# A nanobody against the helical face of a Streptomyces regulator

How does a protein loop get a grip on a surface that is partly oily and partly charged? Our target, a transcriptional regulator from Streptomyces, posed that problem. Its helices presented leucines, valines and phenylalanines next to glutamate and arginine, and burying nonpolar surface there risked stripping water from a charge.

The target sequence was: MAALDDPADPRAVLGAVLNEFLPLDEQRRSALRVFVAYYVRSLTDPALAEVFLHASQPLEQLVAGLIRQAGAAPGVDPGREADLLVSGVTGLGMDVLHGRRTLADVRTTLDHHLDRILPAR

The starting nanobody was: QVQLQESGGGLVQAGGSLRLSCAASGSTSSIKVMGWYRQAPGKEREQVAGIFNYVPFNYADSVKGRFTISRDNDTVYLQMNSLKPEDTAVYYCAAAKRLPTYLPHLPDYWGQGTQVTVSS

Computed backbone of the complex, before any changes:
Amino acid sequence: MAALDDPADPRAVLGAVLNEFLPLDEQRRSALRVFVAYYVRSLTDPALAEVFLHASQPLEQLVAGLIRQAGAAPGVDPGREADLLVSGVTGLGMDVLHGRRTLADVRTTLDHHLDRILPAR
Amino acid sequence: QVQLQESGGGLVQAGGSLRLSCAASGSTSSIKVMGWYRQAPGKEREQVAGIFNYVPFNYADSVKGRFTISRDNDTVYLQMNSLKPEDTAVYYCAAAKRLPTYLPHLPDYWGQGTQVTVSS
Repeated sequence: MAALDDPADPRAVLGAVLNEFLPLDEQRRSALRVFVAYYVRSLTDPALAEVFLHASQPLEQLVAGLIRQAGAAPGVDPGREADLLVSGVTGLGMDVLHGRRTLADVRTTLDHHLDRILPAR
Repeated sequence: QVQLQESGGGLVQAGGSLRLSCAASGSTSSIKVMGWYRQAPGKEREQVAGIFNYVPFNYADSVKGRFTISRDNDTVYLQMNSLKPEDTAVYYCAAAKRLPTYLPHLPDYWGQGTQVTVSS
């Protein structure tokens, strides 16, 4: 499925980035399952933790940059919003895997938040 | 299948500039991510920068402020300014169908690499 209708639109690109975190197909469902297993093990295995801790947070940086490009609302801190969005979309995706939420509800939640922090939508 | 062809490498003095180009051909509509990697002798290959659609991301700390990745359709560029001897490496263009999120994901396609040598 194509991710974007307008690849230069930072709001659209941000939505596409967040969709990559959601279990929208079997590949993305599998990736999230493996990540959760890896993450849990890393909490008690120093070698795995070391690999995890060296990650540079490039996705948070991408999200923050997109928020800046799309025109953050007054008082919005793009870096802090990016941290919450990446962690939040991961948690919401886990809820979809377990069936506690539907994909439609999760997308509505994300759109609601993006509309609050990016007024031009 | 996607083919990637790099160009623009060469020998340059420290402080100089080079611009690398990577032309993608084949089934390019499936490509979401392109980027540049480099490998110095005796070292592991490292990502220099990525670009998701047209938005740059994930610059290596050692190149921030000096290198710029950009894209024009199926061609990706790496503008390298203020080059240092430490930038000497084989530079590889790479492409992927998906943005790596939860798991490390090696690019699906690689170019053959282009040598960049920065002399003192």

Numbering runs sequentially along each chain, without an antibody scheme. Nothing here was measured: the structures were predicted, and each change in binding reflects a model's assessment of the interface. Each design was made from, and compared with, the best so far, which we will call the parent.

## CDR3 and its supporting loops

We began with Y102E in CDR3, which was expected to hurt badly. The binder's Tyr102 had lain among target Phe21, Ala31, Leu32, Phe35 and Thr90, with a hydrogen bond to the backbone of Phe21. With glutamate, the model could not place the binder reliably. A charge was probably a poor substitute for a ring in such greasy surroundings.

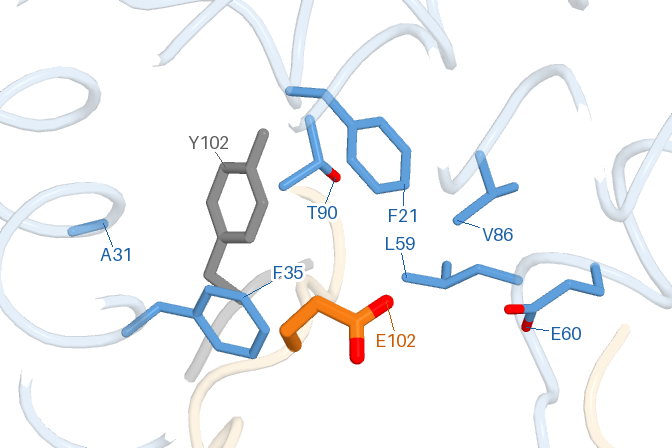
Y102E laid onto the parent's pose near target Phe21, Ala31 and Phe35, with the old side chain gray, the new one orange and target residues blue. In every panel, a dashed line is a polar contact in that particular model; the text counts only contacts that most of the models share.

Next door, L103A was expected to make little difference. The binder's leucine had touched target Ala31 and Val34, whereas alanine made no consistent contact, and binder Asp74 picked up a hydrogen bond to the backbone of target Met1. The leucine seemed dispensable in this pose, but the parent stayed.

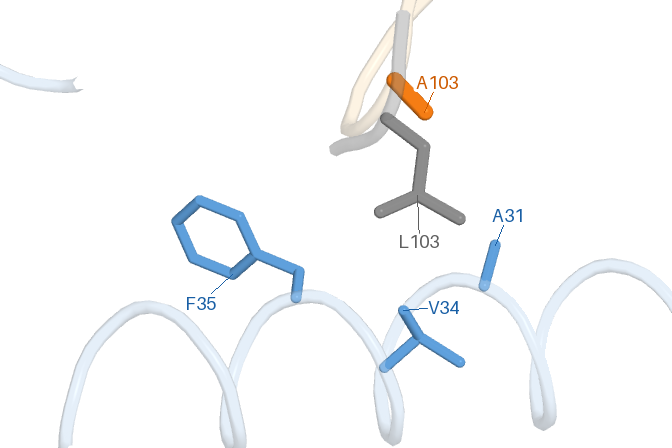
L103A beside target Ala31, Val34 and Phe35.

With K32G, F52N and L103F together, the design was far less likely to bind, by the model. Binder Lys32 had hydrogen-bonded to the backbone of target Met1, and binder Phe52 had covered target Val13, Ala16 and Val17. No dependable complex emerged. Putting a polar amide on that nonpolar patch was a plausible cause, though it was not tested alone.

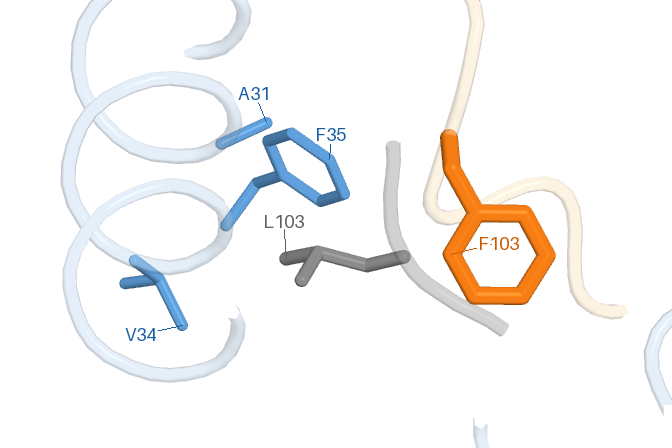
L103F laid onto the parent's pose, with target Ala31, Val34 and Phe35.

R98P was expected to give a much weaker binder. The binder's Arg98 had formed salt bridges with target Glu20 and Asp25, while lying against the like-charged Arg28. Proline offered no charge and restricted the backbone, and either could explain why the binder's position became uncertain.

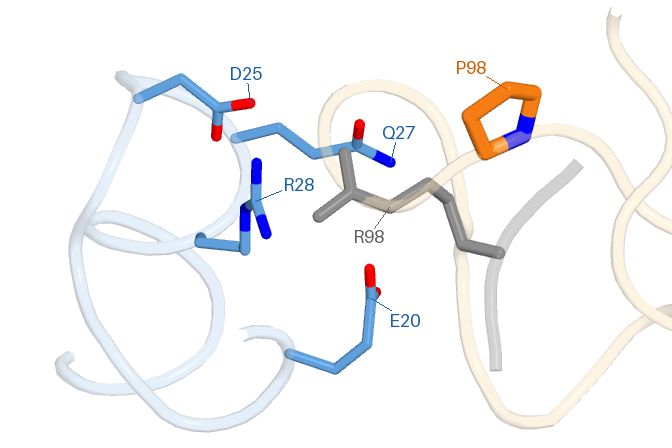
R98P laid onto the parent's pose, with target Glu20, Asp25 and Arg28.

The combination K32R, F52N and L103T was expected to hurt severely. Again there was no trustworthy pose. This design kept a positive charge at binder position 32 but shared F52N with the earlier triple replacement, which added to the suspicion that target Val13, Ala16 and Val17 needed a nonpolar partner.

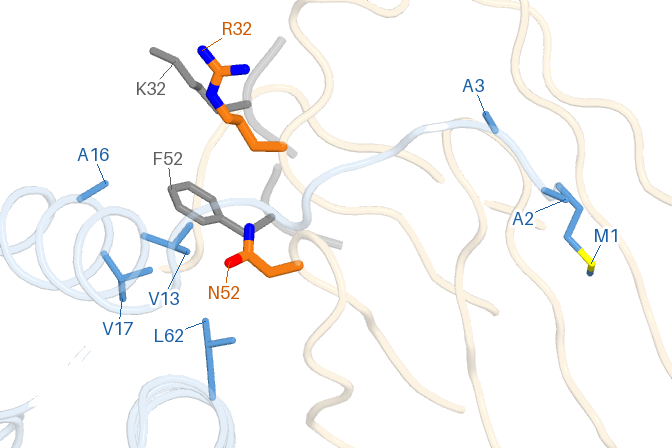
F52N and K32R, with target Met1, Val13, Ala16 and Val17.

## CDR2 and the neighbouring stretch of CDR3

F57W, in CDR2, was expected to help. The binder's phenylalanine had reached only target Leu62, while tryptophan spread across Pro58, Leu59 and Leu62. The backbone of binder Leu99 also gained a hydrogen bond to target Glu20. The broader ring probably covered this hydrophobic stretch of helix more fully, and the design became the parent.

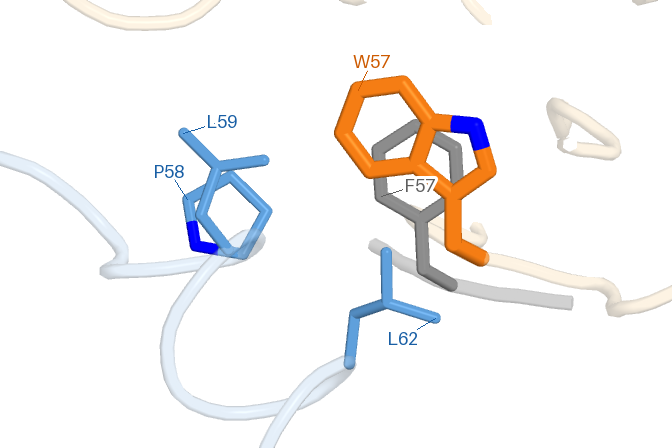
F57W with target Pro58, Leu59 and Leu62.

Making Y54L, R98Y and L99Y at once left the design much less likely to bind, by the model. Binder Tyr54 had only grazed target Pro7, but Arg98 had paired with target Asp25, and Leu99 had nestled against target Val17, Glu20 and Leu59. The complex could no longer be predicted with confidence. Lost charge or added bulk in CDR3 might have been responsible.

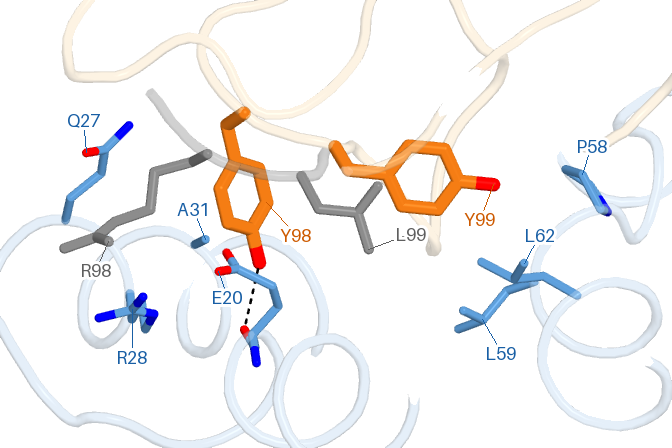
L99Y and R98Y, with target Glu20, Arg28, Leu59 and Leu62.

P56M was expected to weaken binding. Both proline and methionine merely brushed target Leu62, while binder Leu103 lost a contact it had by then made with target Phe35. The local contacts explained little; proline may have been holding CDR2 in shape.

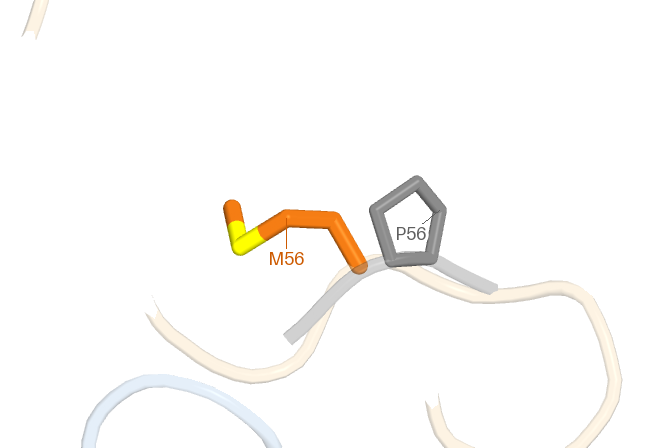
P56M, with no target residue close enough to be drawn.

T101W, Y102F and L103M together were expected to make a weaker binder. The nanobody settled differently, and its Trp101 took over target Phe21, Ala31, Leu32 and Phe35, much of Tyr102's former territory. Binder Phe102 moved to target Phe35 and Val86, and Met103 to target Tyr38 and Phe52. The hydrogen bonds from Tyr102 and the Leu99 backbone disappeared, perhaps costing more than the new contacts returned.

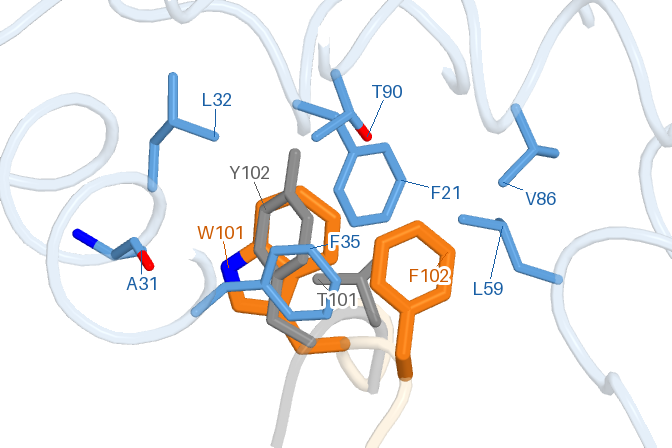
Y102F and T101W, with the old binder laid onto the new pose near target Phe21, Leu32 and Phe35.

## The middle of CDR3

P100L was expected to make a stronger binder. The binder's proline had scarcely reached target Leu59. In a rearranged pose, leucine sat among target Glu20, Phe21, Ala31, Leu32 and Phe35. Binder Lys97 and Arg98 gained contact with target Gln27, although binder Leu99 let go of target Val17 and Leu59, and Val55 of target Leu66. Leucine probably filled the largely hydrophobic pocket well, and removing proline may have freed the loop to reach it. This became the parent.

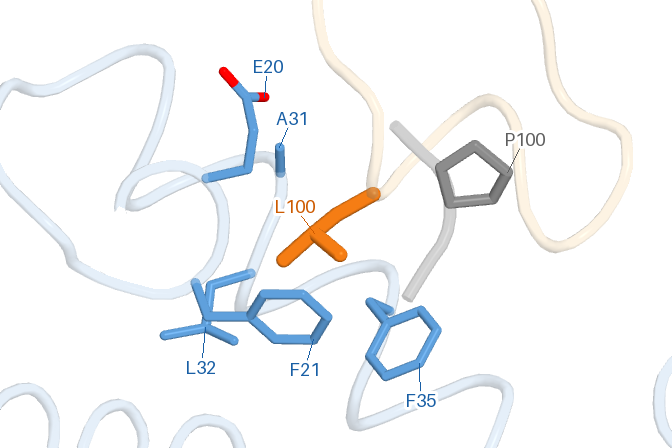
P100L, with the old binder laid onto the new pose near target Phe21, Ala31, Leu32 and Phe35.

R98Y, now on its own, was expected to hurt. Tyrosine preserved the arginine's hydrogen bond to target Gln27 and its contacts with Arg28 and Ala31, but lost the salt bridge to Glu20. Binder Lys97 also left Gln27, and binder Lys32 came near the like-charged Arg28. The ion pair was apparently worth having, even beside a target arginine.

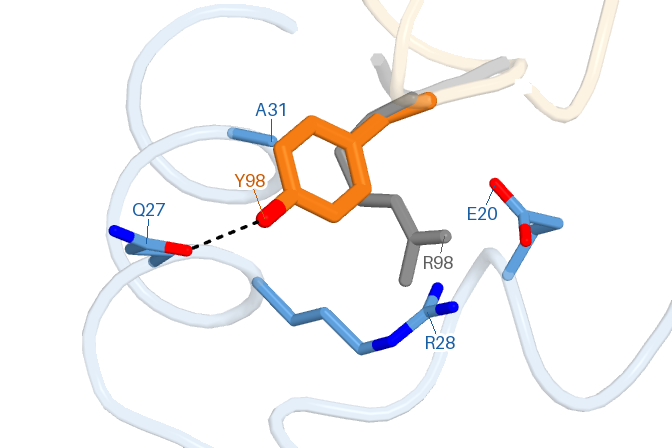
R98Y with target Glu20, Gln27, Arg28 and Ala31.

With W57F, N58Y and L100P, the design was far less likely to bind, by the model. The pose changed, binder Phe57 retreated to target Leu62, and Pro100 left the pocket. Binder Tyr58 also failed to keep asparagine's contact with target Pro58. Both earlier gains had been undone, so the tyrosine's own effect remained unknown.

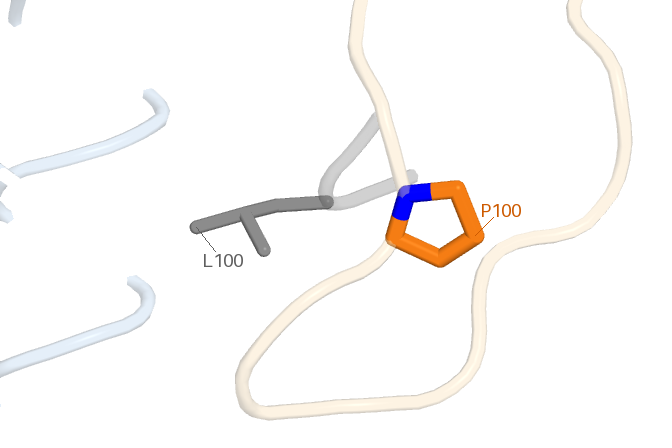
L100P, with the old binder laid onto the new pose and no target residue close enough to be drawn.

## The far side of CDR3 and the CDR2 edge

N58K, L103I and H105G together were expected to strengthen binding. Binder Lys58 stayed against target Pro58, and Gly105 kept only a faint touch on target Val51, where histidine had rested. Where Leu103 had met only target Phe35, isoleucine also reached target Phe52 and Ala55. Binder Trp57 gained target Ala55, while binder Phe52 lost target Val13. Fuller nonpolar coverage may have helped, but no single replacement could take the credit. All three were carried forward in the new parent.

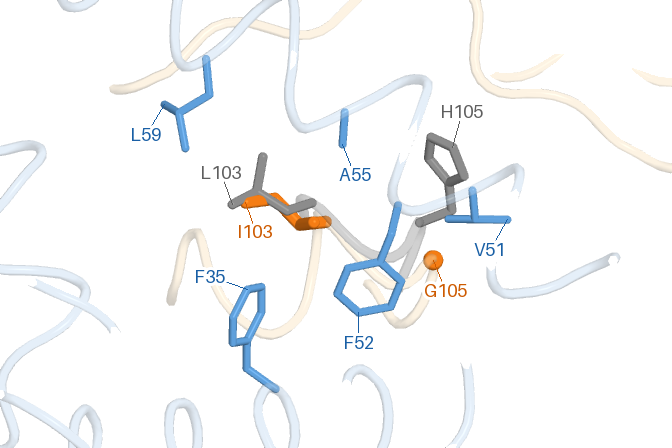
L103I and H105G, with target Phe35, Val51, Phe52 and Ala55.

## The pocket and its rim

L100W was expected to hurt greatly. The binder's leucine had fitted between target Phe21, Leu32 and Phe35, but with tryptophan the model found no convincing arrangement. The double ring was probably too large for the pocket in this pose.

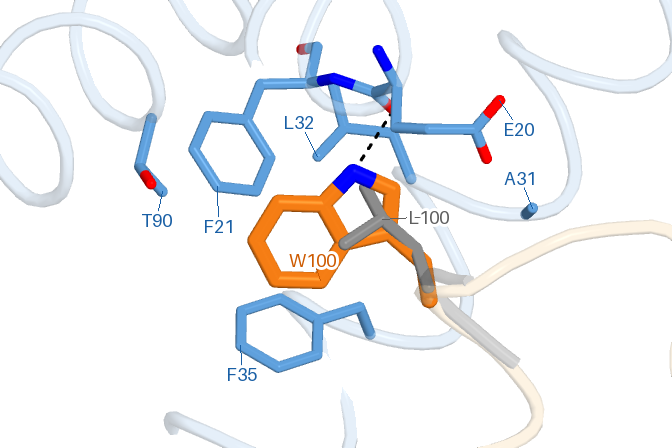
L100W with target Phe21, Ala31, Leu32 and Phe35.

T101K left predicted binding about the same. Like the binder's threonine, lysine lay against target Ala31 and Val34. Its hydrocarbon stem could presumably supply that contact while its charge stayed in water. The parent kept threonine.

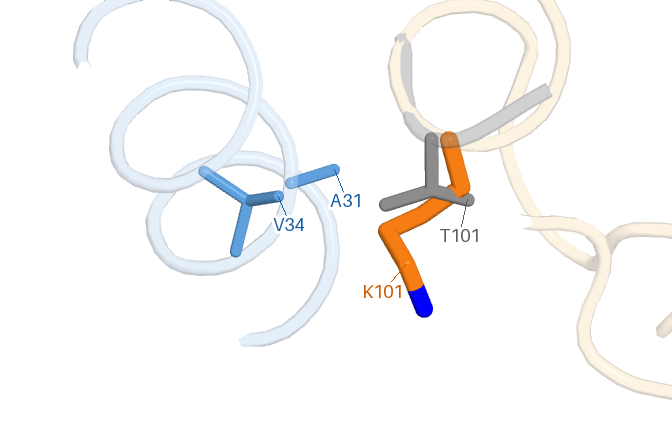
T101K beside target Ala31 and Val34.

P56G, R98S and L100I were together expected to give a weaker binder. Binder Ile100 touched the same target residues as leucine, but Ser98 lost the salt bridge to target Glu20, which binder Lys32 took up in an altered pose. Gly56 made no lasting contact, binder Trp57 slipped off target Ala55 and Leu59, and Lys58 left target Pro58. With so much changed, isoleucine itself could not be judged.

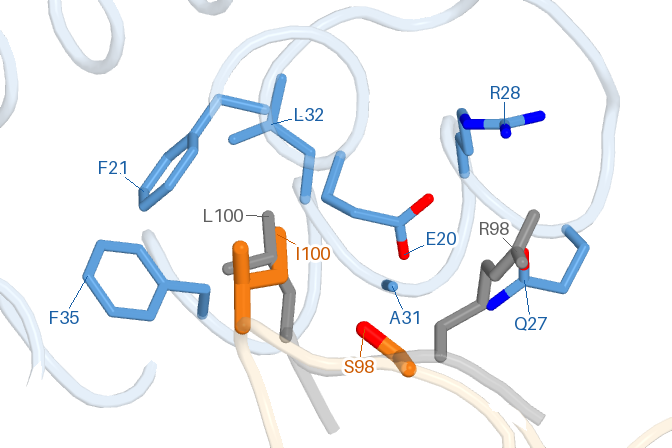
L100I and R98S, with target Glu20, Phe21, Arg28 and Phe35.

L100Y was expected to produce a far weaker binder. Tyrosine still met target Phe21, Ala31, Leu32 and Phe35, but no longer Glu20. Around it, binder Trp57, Arg98 and Thr101 lost target Ala55, Gln27 and Val34, respectively. As with tryptophan, a bulky ring seemed to fit poorly, here perhaps prising its neighbours away.

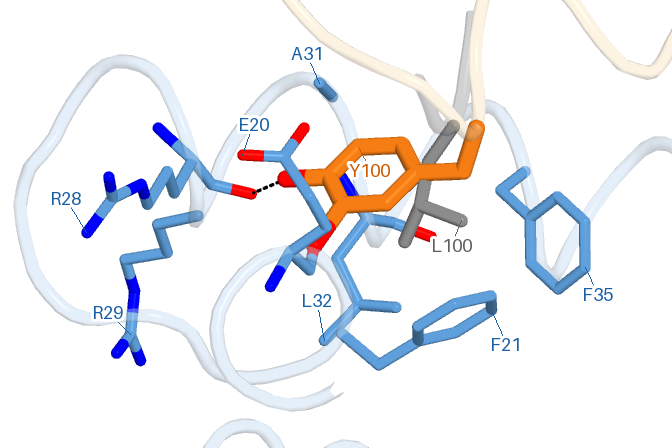
L100Y with target Glu20, Phe21, Leu32 and Phe35.

P56L made the design less likely to bind, by the model. Leucine skimmed target Leu62 just as proline had, but binder Trp57 lost target Ala55. Together with the methionine result, this suggested that proline mattered for the shape of the loop.

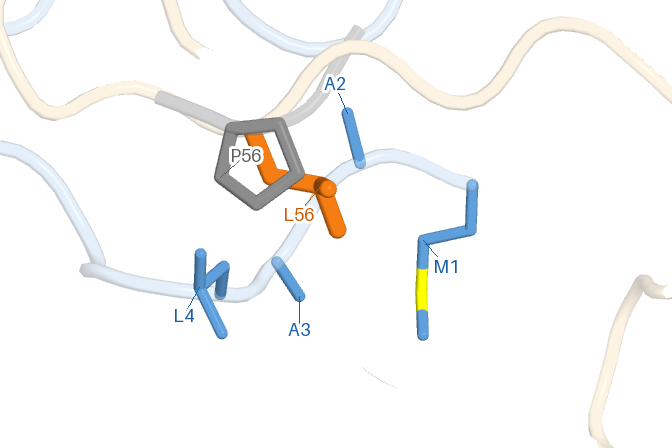
P56L with target Met1, Ala2, Ala3 and Leu4.

## The whole interface

The best design carried F57W, N58K, P100L, L103I and H105G. It had a confidently modelled interface and was expected to be a far stronger binder than the starting nanobody.

Its sequence was: QVQLQESGGGLVQAGGSLRLSCAASGSTSSIKVMGWYRQAPGKEREQVAGIFNYVPWKYADSVKGRFTISRDNDTVYLQMNSLKPEDTAVYYCAAAKRLLTYIPGLPDYWGQGTQVTVSS

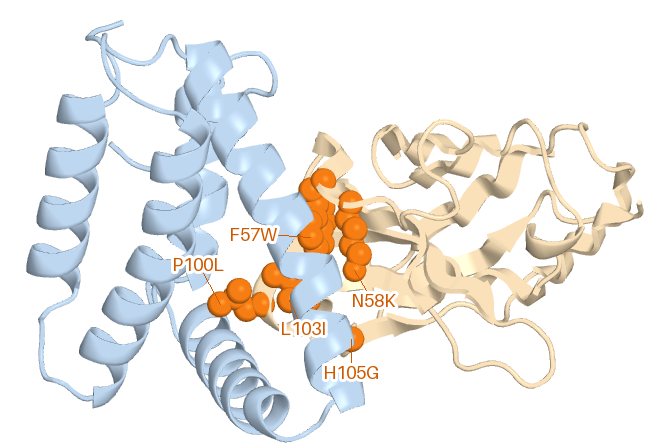
The final complex, with the target pale blue, the binder pale orange and side chains that differ from the start as orange spheres.

So what did this target want? The predictions favored a medium-sized aliphatic side chain, leucine, at binder position 100, in the pocket lined by target Phe21, Ala31, Leu32 and Phe35. They favored a broad ring, tryptophan, at binder position 57, finally lying over target Ala55, Pro58 and Leu59. At the polar rim, they favored arginine at binder position 98, paired with target Glu20, which also hydrogen-bonded to the binder's Leu99 backbone.

Nonpolar contacts completed the modelled interface, although their individual contributions were not isolated. Binder Phe52 covered target Ala16 and Val17, Ile103 met target Phe35, Phe52 and Ala55, and Pro104 and Leu106 rested against target Tyr38. Binder position 101 tolerated either threonine or lysine.

The predictions argued against large aromatics at binder position 100, against giving up Arg98 or Pro56, against glutamate at 102 in the starting pose and, more tentatively, against asparagine at 52. Above all, they favored matching size to the site: tryptophan suited the stretch of helix around target Pro58, while the pocket beside target Phe21 was better served by leucine.